A helical surface that mixes small hydrophobic side chains with charged ones poses an awkward problem: a binder has to cover the nonpolar parts without stranding the charges away from water. This site on the bacterial proteic killer suppression protein offered alanines, isoleucine and leucine alongside both basic and acidic residues, and the binder was a nanobody. Every structure and binding outcome here came from computation, not experiment.

Target sequence: MIKSFKCRKTERLFEGQHVAAFSGFKRQAEKRLRILDAADTLEALAALPSNRFERLSGDRAGQYSIRVNQQWRVCFTWDEGANDVEIVDYH

Starting nanobody: EVQLVESGGGLVQPGRSLTLSCAASGSISSHDVMGWYRQAPGKQRELVAAIIAGVTEYADSVKGRFTISRDNAKNSIYLQMNSLRPEDTALYYCARNRYGSPAFNYWGQGTQVTVSS

The two are predicted to dock like this:
Amino acid sequence: MIKSFKCRKTERLFEGQHVAAFSGFKRQAEKRLRILDAADTLEALAALPSNRFERLSGDRAGQYSIRVNQQWRVCFTWDEGANDVEIVDYH
Amino acid sequence: EVQLVESGGGLVQPGRSLTLSCAASGSISSHDVMGWYRQAPGKQRELVAAIIAGVTEYADSVKGRFTISRDNAKNSIYLQMNSLRPEDTALYYCARNRYGSPAFNYWGQGTQVTVSS
């Protein structure tokens, strides 16, 4: 379950609003956000290979990610749900 | 203990369709990840399709041909397999990830699907 967003653009997309920055992969991003919201555990996210679930390190230590496409990921922290959810350009 | 029972496998010719069923002995939640895996002889088990809260995912090799669905009233999931090919020949497993466990942690016994002339 998504509990909070770090990025207002990500929040607007989740609410069904148009976000120009995400328009090129809107369907993929919306699907990944719905999967993130449906999951009750990190283990459920890790069980879907298409998520390419990762625990992040370095500057994002303490965060996790799931894949939107080859360039974009959804990053978040986990505390009984996903917090600080943000769609991030991984290039 | 939850048990998963697959059915609907068989021998079919290429290009035909087949529907697999998986019945769970206990209640399944829409938040549980349910999936179909397959394993051909000498190969690793691979994810074919998964479903969580109505969101579906498919392996690239079956996308457009296979459809996973869930019927919560019957505690069942299904795999509709269209346009079957010889490379779809495998033992097909129903799998479930239950709350609080890593990865898929409940598996059925499997149902054989054989696609050949």

Numbering runs sequentially along each chain and follows no antibody scheme. In the starting model, the binder's CDR2 laid I52, A53 and V55 along the target stretch from K31 to A39, while its E57 formed salt bridges with target K31 and R32. In CDR1, H31 hydrogen-bonded to the backbone of target A38, and V33 rested on target A44 and L48. Framework L47 met target P49, and CDR3 placed N97 against target A47 and Y99 against target T41. Each variant was made from the incumbent, the best design so far, and compared with it.

## Variant 1: I52A

The predicted consequence of I52A was weakened binding. This CDR2 isoleucine had rested against target A38 and A39, and with alanine there, the nanobody could not be placed reliably. The target's alanines offer only methyl groups, so the binder probably had to supply the reach. The starting design remained the incumbent.

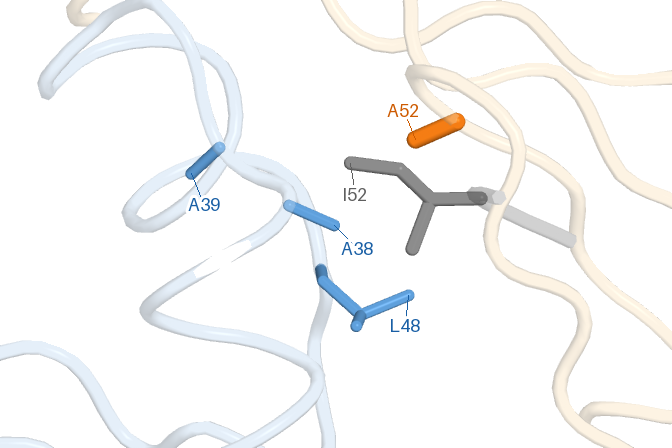
I52A beside target A38, A39 and L48, with the old side chain gray, the new one orange and target residues blue. Here and below, any dashes link polar atoms that lie close in one sampled model; the text follows the consensus of the predictions, so the two can differ.

## Variant 2: P102Y

Calculations indicated that P102Y favored complex formation. The CDR3 proline had only grazed target E43, whereas tyrosine lay against target E43, A46 and F53. Binder I52 also picked up a contact with target I35. The broad aromatic ring plausibly covered surface that proline could not reach, and the substitution was carried forward.

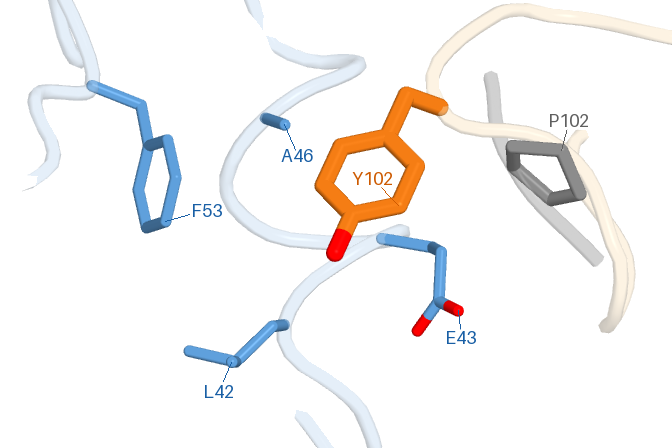
P102Y with target L42, E43, A46 and F53.

## Variant 3: S101A

Variant S101A was predicted to be affinity-lowering. Serine and alanine both just brushed target E43, so the contacts did not explain the loss. The hydroxyl may have helped the shape or solvation of CDR3, and serine stayed.

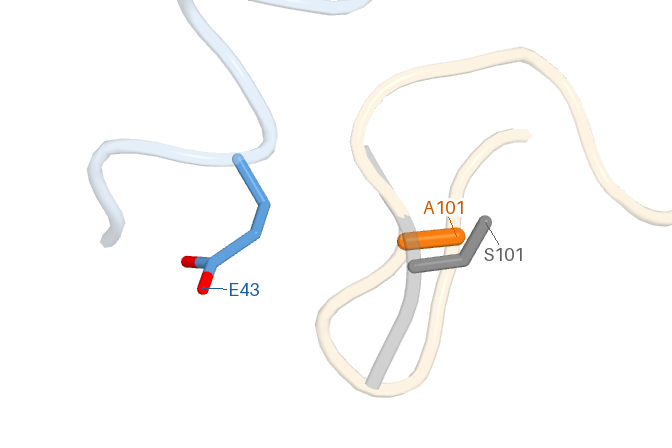
S101A next to target E43.

## Variant 4: I52Y

Modelled affinity following I52Y turned out far lower. The incumbent's isoleucine sat against target I35, A38 and A39, and the tyrosine variant had no dependable binding orientation. Since alanine had also lost ground, this spot seemed to need a particular size and shape, which a long ring with a polar tip did not supply.

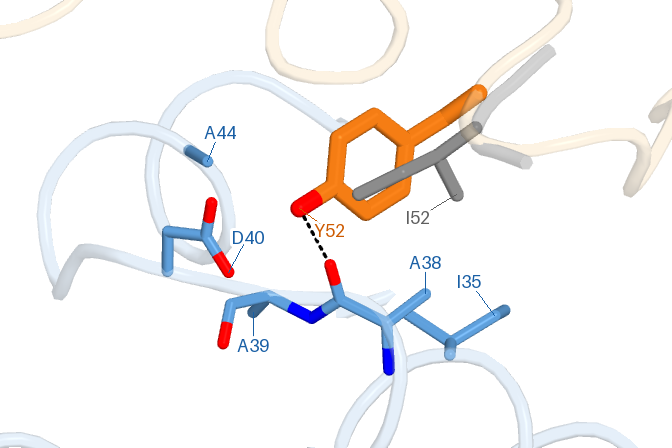
I52Y among target I35, A38, A39, D40 and A44.

## Variant 5: Y102K

Following Y102K, predicted binding was sharply reduced. Tyrosine had covered target E43, A46 and F53, while lysine gave no trustworthy model of the complex. A positive charge might look attractive beside a glutamate, but the result suggested that the ring's packing surface mattered more. Tyrosine was retained.

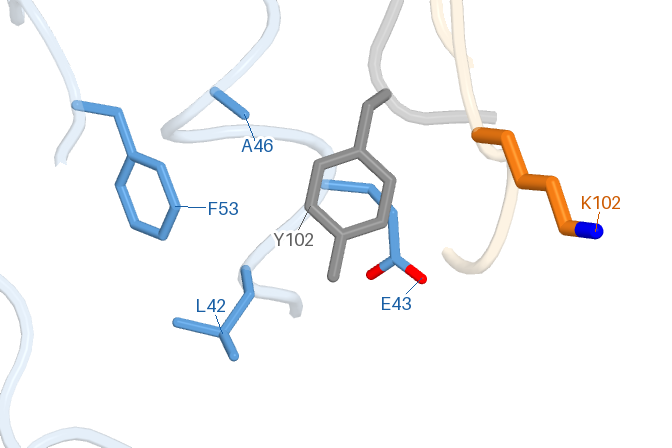
Y102K laid onto the earlier design's pose, with target L42, E43, A46 and F53.

## Variant 6: N97Q

The computed effect of N97Q was stronger binding. Asparagine at this CDR3 position had contacted target A47, and glutamine kept that contact while adding target E43 and A44. The extra methylene apparently let the same amide chemistry extend farther along the helix. The incumbent now carried N97Q/P102Y.

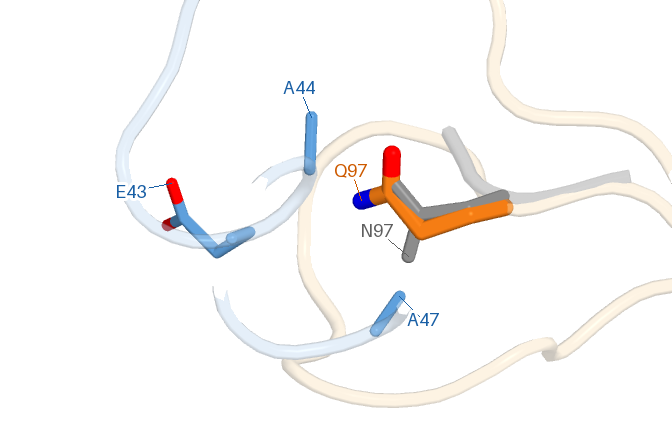
N97Q with target E43, A44 and A47.

## Variant 7: S30R

According to the calculations, S30R was roughly neutral toward complex formation. Neither serine nor arginine at this CDR1 position made lasting contact with the target, which may be why so large a change was tolerated. Binder V33 gained a contact with target L48, without clear benefit, and the substitution was not kept.

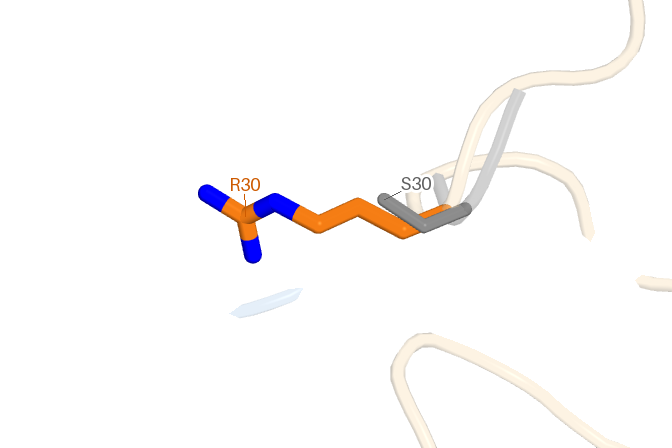
S30R, with no target residue close enough to be drawn.

## Variant 8: I52F

Variant I52F was modelled as strongly affinity-lowering. Isoleucine's fit against target I35, A38 and A39 gave way to a complex too uncertain to interpret. Phenylalanine lacks tyrosine's hydroxyl, so polarity alone was unlikely to explain the earlier loss. Taken together, the substitutions here pointed to a medium-sized aliphatic side chain, and isoleucine stayed.

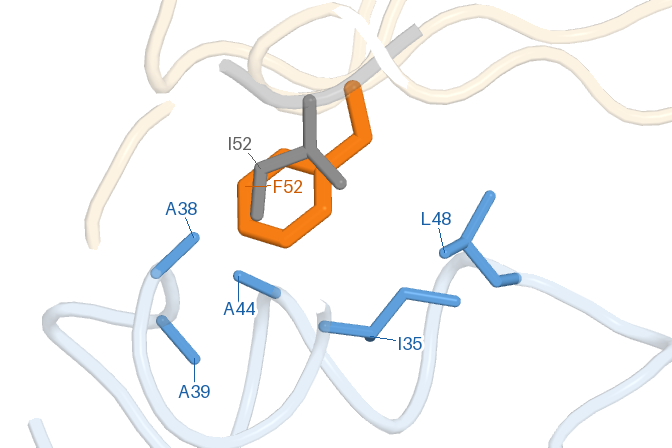
I52F among target I35, A38, A39, A44 and L48.

## Variant 9: G54D

Predicted affinity after G54D came out higher. The CDR2 glycine had no consistent target contact, and aspartate made a glancing one with target R34. A carboxylate near this basic stretch could provide electrostatic attraction, although no salt bridge was seen; replacing glycine might also have steadied the loop. The incumbent became G54D/N97Q/P102Y.

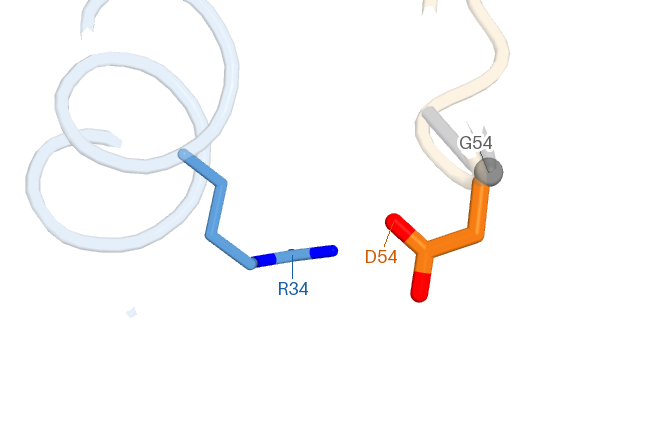
G54D near target R34.

## Variant 10: F104L

With F104L, computed binding to the target was greatly reduced. The CDR3 phenylalanine had only skimmed target A47, and leucine held no stable contact. Elsewhere, binder Q97 lost its packing against target E43, and binder Y102 lost a backbone-to-backbone hydrogen bond with target A47, although binder V33 gained a contact with that alanine. Phenylalanine, which was retained, probably supported the loop shape that positioned its neighbors.

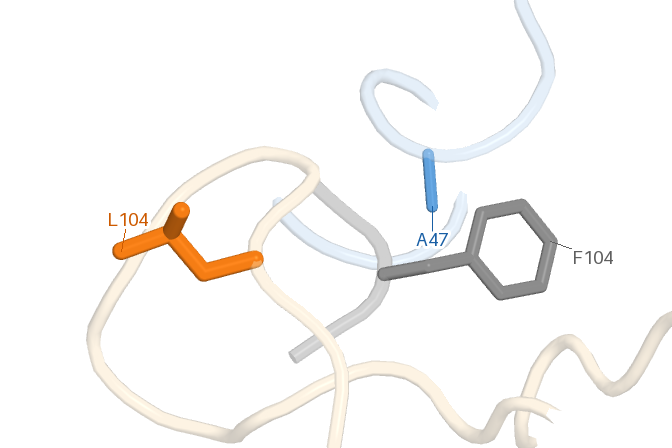
F104L beside target A47.

## Variant 11: E57Y

The expected consequence of E57Y was much weaker binding. This CDR2 glutamate had leaned on target K31, formed salt bridges with target K31 and R32, and hydrogen-bonded to target S50. With tyrosine, no convincing arrangement emerged. A neutral ring cannot replace those charge pairs, a likely reason for the loss, and the incumbent stood.

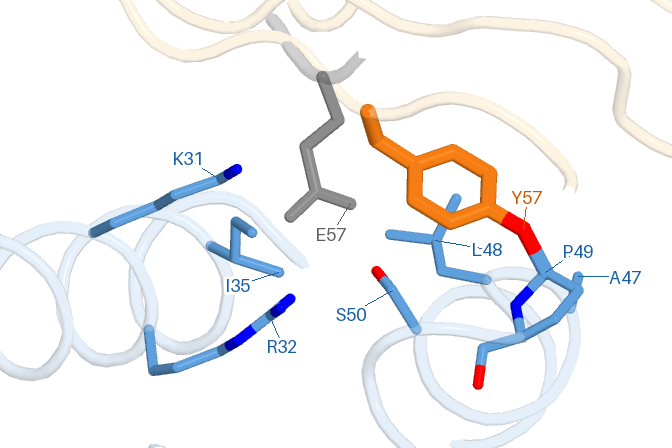
E57Y with nearby target residues, including K31, R32, I35 and S50.

## Variant 12: S101Y

The calculations indicated that S101Y disfavored complex formation. Tyrosine made only marginal contact with target E43, as serine had, while neighboring binder Y102 lost its backbone hydrogen bond to target A47. The added bulk seemed to disturb the loop without earning any packing, and the substitution was dropped.

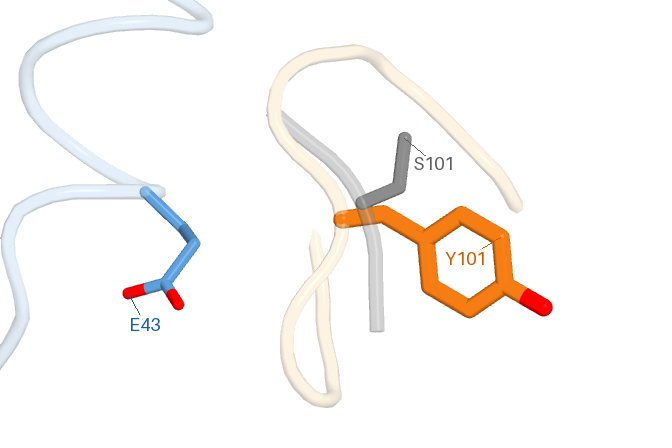
S101Y next to target E43.

## Variant 13: S101R

Variant S101R was predicted to lower affinity greatly. Despite its complementary charge, arginine did not keep even serine's light contact with target E43. Binder Y102 lost its packing against target E43 and A46, and binder I52 lost target I35. Serine stayed, having outperformed alanine, tyrosine and arginine, perhaps because a small polar residue best suited this part of the loop.

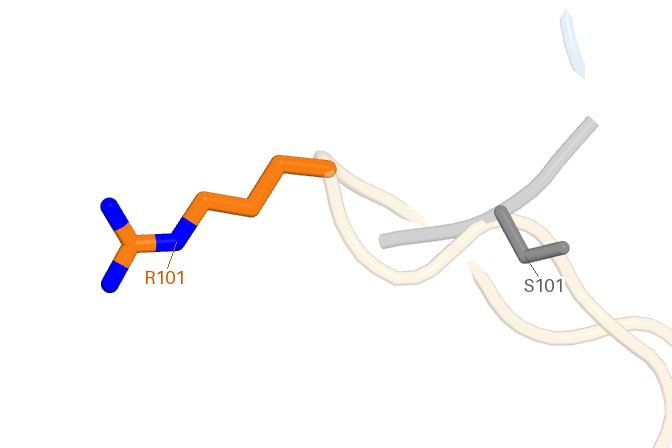
S101R, with the old binder laid onto the new pose and no target residue close enough to be drawn.

## Variant 14: V55W

Computed affinity following V55W turned out much lower. The CDR2 valine had nestled against target K31, R34 and I35, whereas the tryptophan variant could not be positioned with confidence. A compact side chain lying so close to a helix likely left no room for an indole ring. Valine was kept.

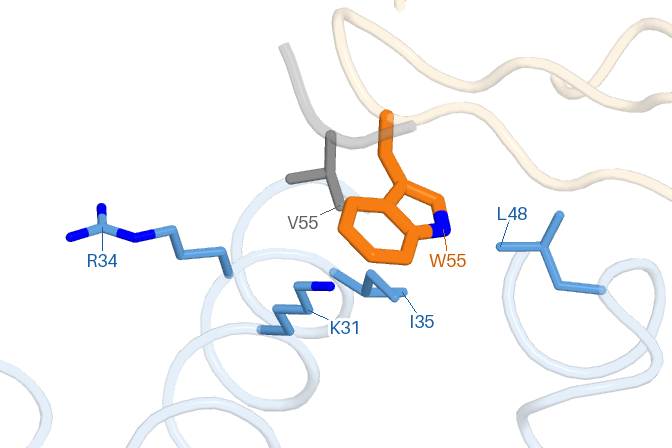
V55W with target K31, R34, I35 and L48.

## Variant 15: A50Y

Following A50Y, modelled binding fell steeply. The binder's alanine, at the start of CDR2, had lightly touched target L48, and tyrosine left the binding geometry unresolved. Light contact need not mean spare room, and the ring may have crowded the interface or the nanobody's own side chains. The incumbent was unchanged.

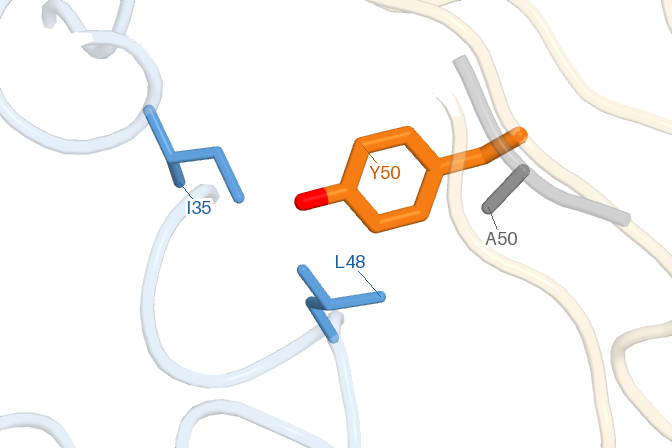
A50Y near target I35 and L48.

## Variant 16: Y99A

The predicted result of Y99A was essentially preserved binding. Although this CDR3 tyrosine had contacted target T41 in the starting model, in the incumbent it merely grazed target E43, and alanine did the same. The ring appeared to contribute little by this stage, but removing it brought no clear gain, so it stayed.

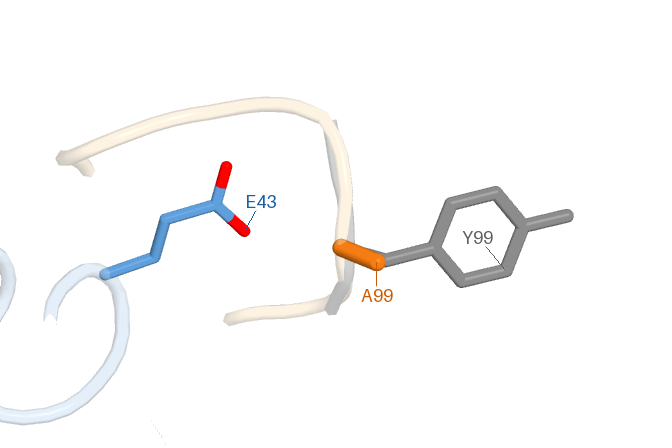
Y99A next to target E43.

## The resulting design

The best design was G54D/N97Q/P102Y. It was predicted to bind far better than the starting nanobody, with moderate confidence in the modelled interface.

Final sequence: EVQLVESGGGLVQPGRSLTLSCAASGSISSHDVMGWYRQAPGKQRELVAAIIADVTEYADSVKGRFTISRDNAKNSIYLQMNSLRPEDTALYYCARQRYGSYAFNYWGQGTQVTVSS

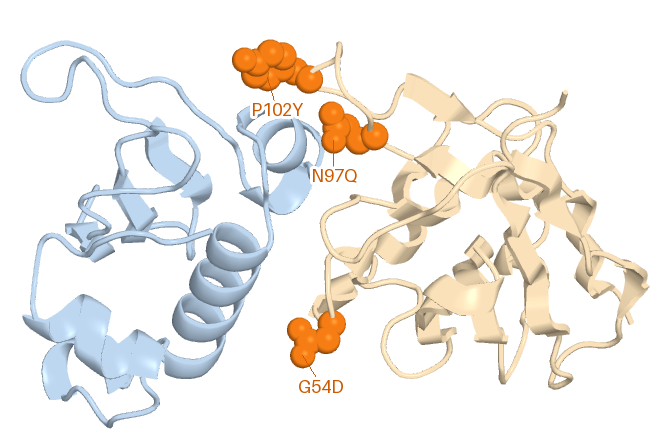
The whole final complex, with the target pale blue, the binder pale orange and the side chains of G54D/N97Q/P102Y as orange spheres.

## What this target wants from a binder

Along the target's basic helix, the predictions favored compact hydrophobic side chains accompanied by negative charge. Binder I52 covered target I35, A38 and A39, and binder V55 fitted against target K31, R34 and I35. Binder E57 paired with target K31 and R32, and aspartate was preferred over glycine at binder position 54, near target R34. Binder H31, V33, L47 and T56 also made contacts, but their preferences went untested.

Around target E43 to A47, the predictions favored reach and packing from CDR3: glutamine at binder position 97 and tyrosine at 102. Backbone hydrogen bonds from binder G100 to target E43 and from binder Y102 to target A47 completed this patch. Binder S101 and F104 were worth keeping despite their scant contact, probably because they supported the loop.

The changes to avoid, as modelled, were aromatic bulk at binder positions 50, 52 and 55, trimming I52 to alanine, and trading the charge of E57 for a ring. Positive side chains at binder positions 101 and 102 were also strongly disfavored, even with target E43 close by.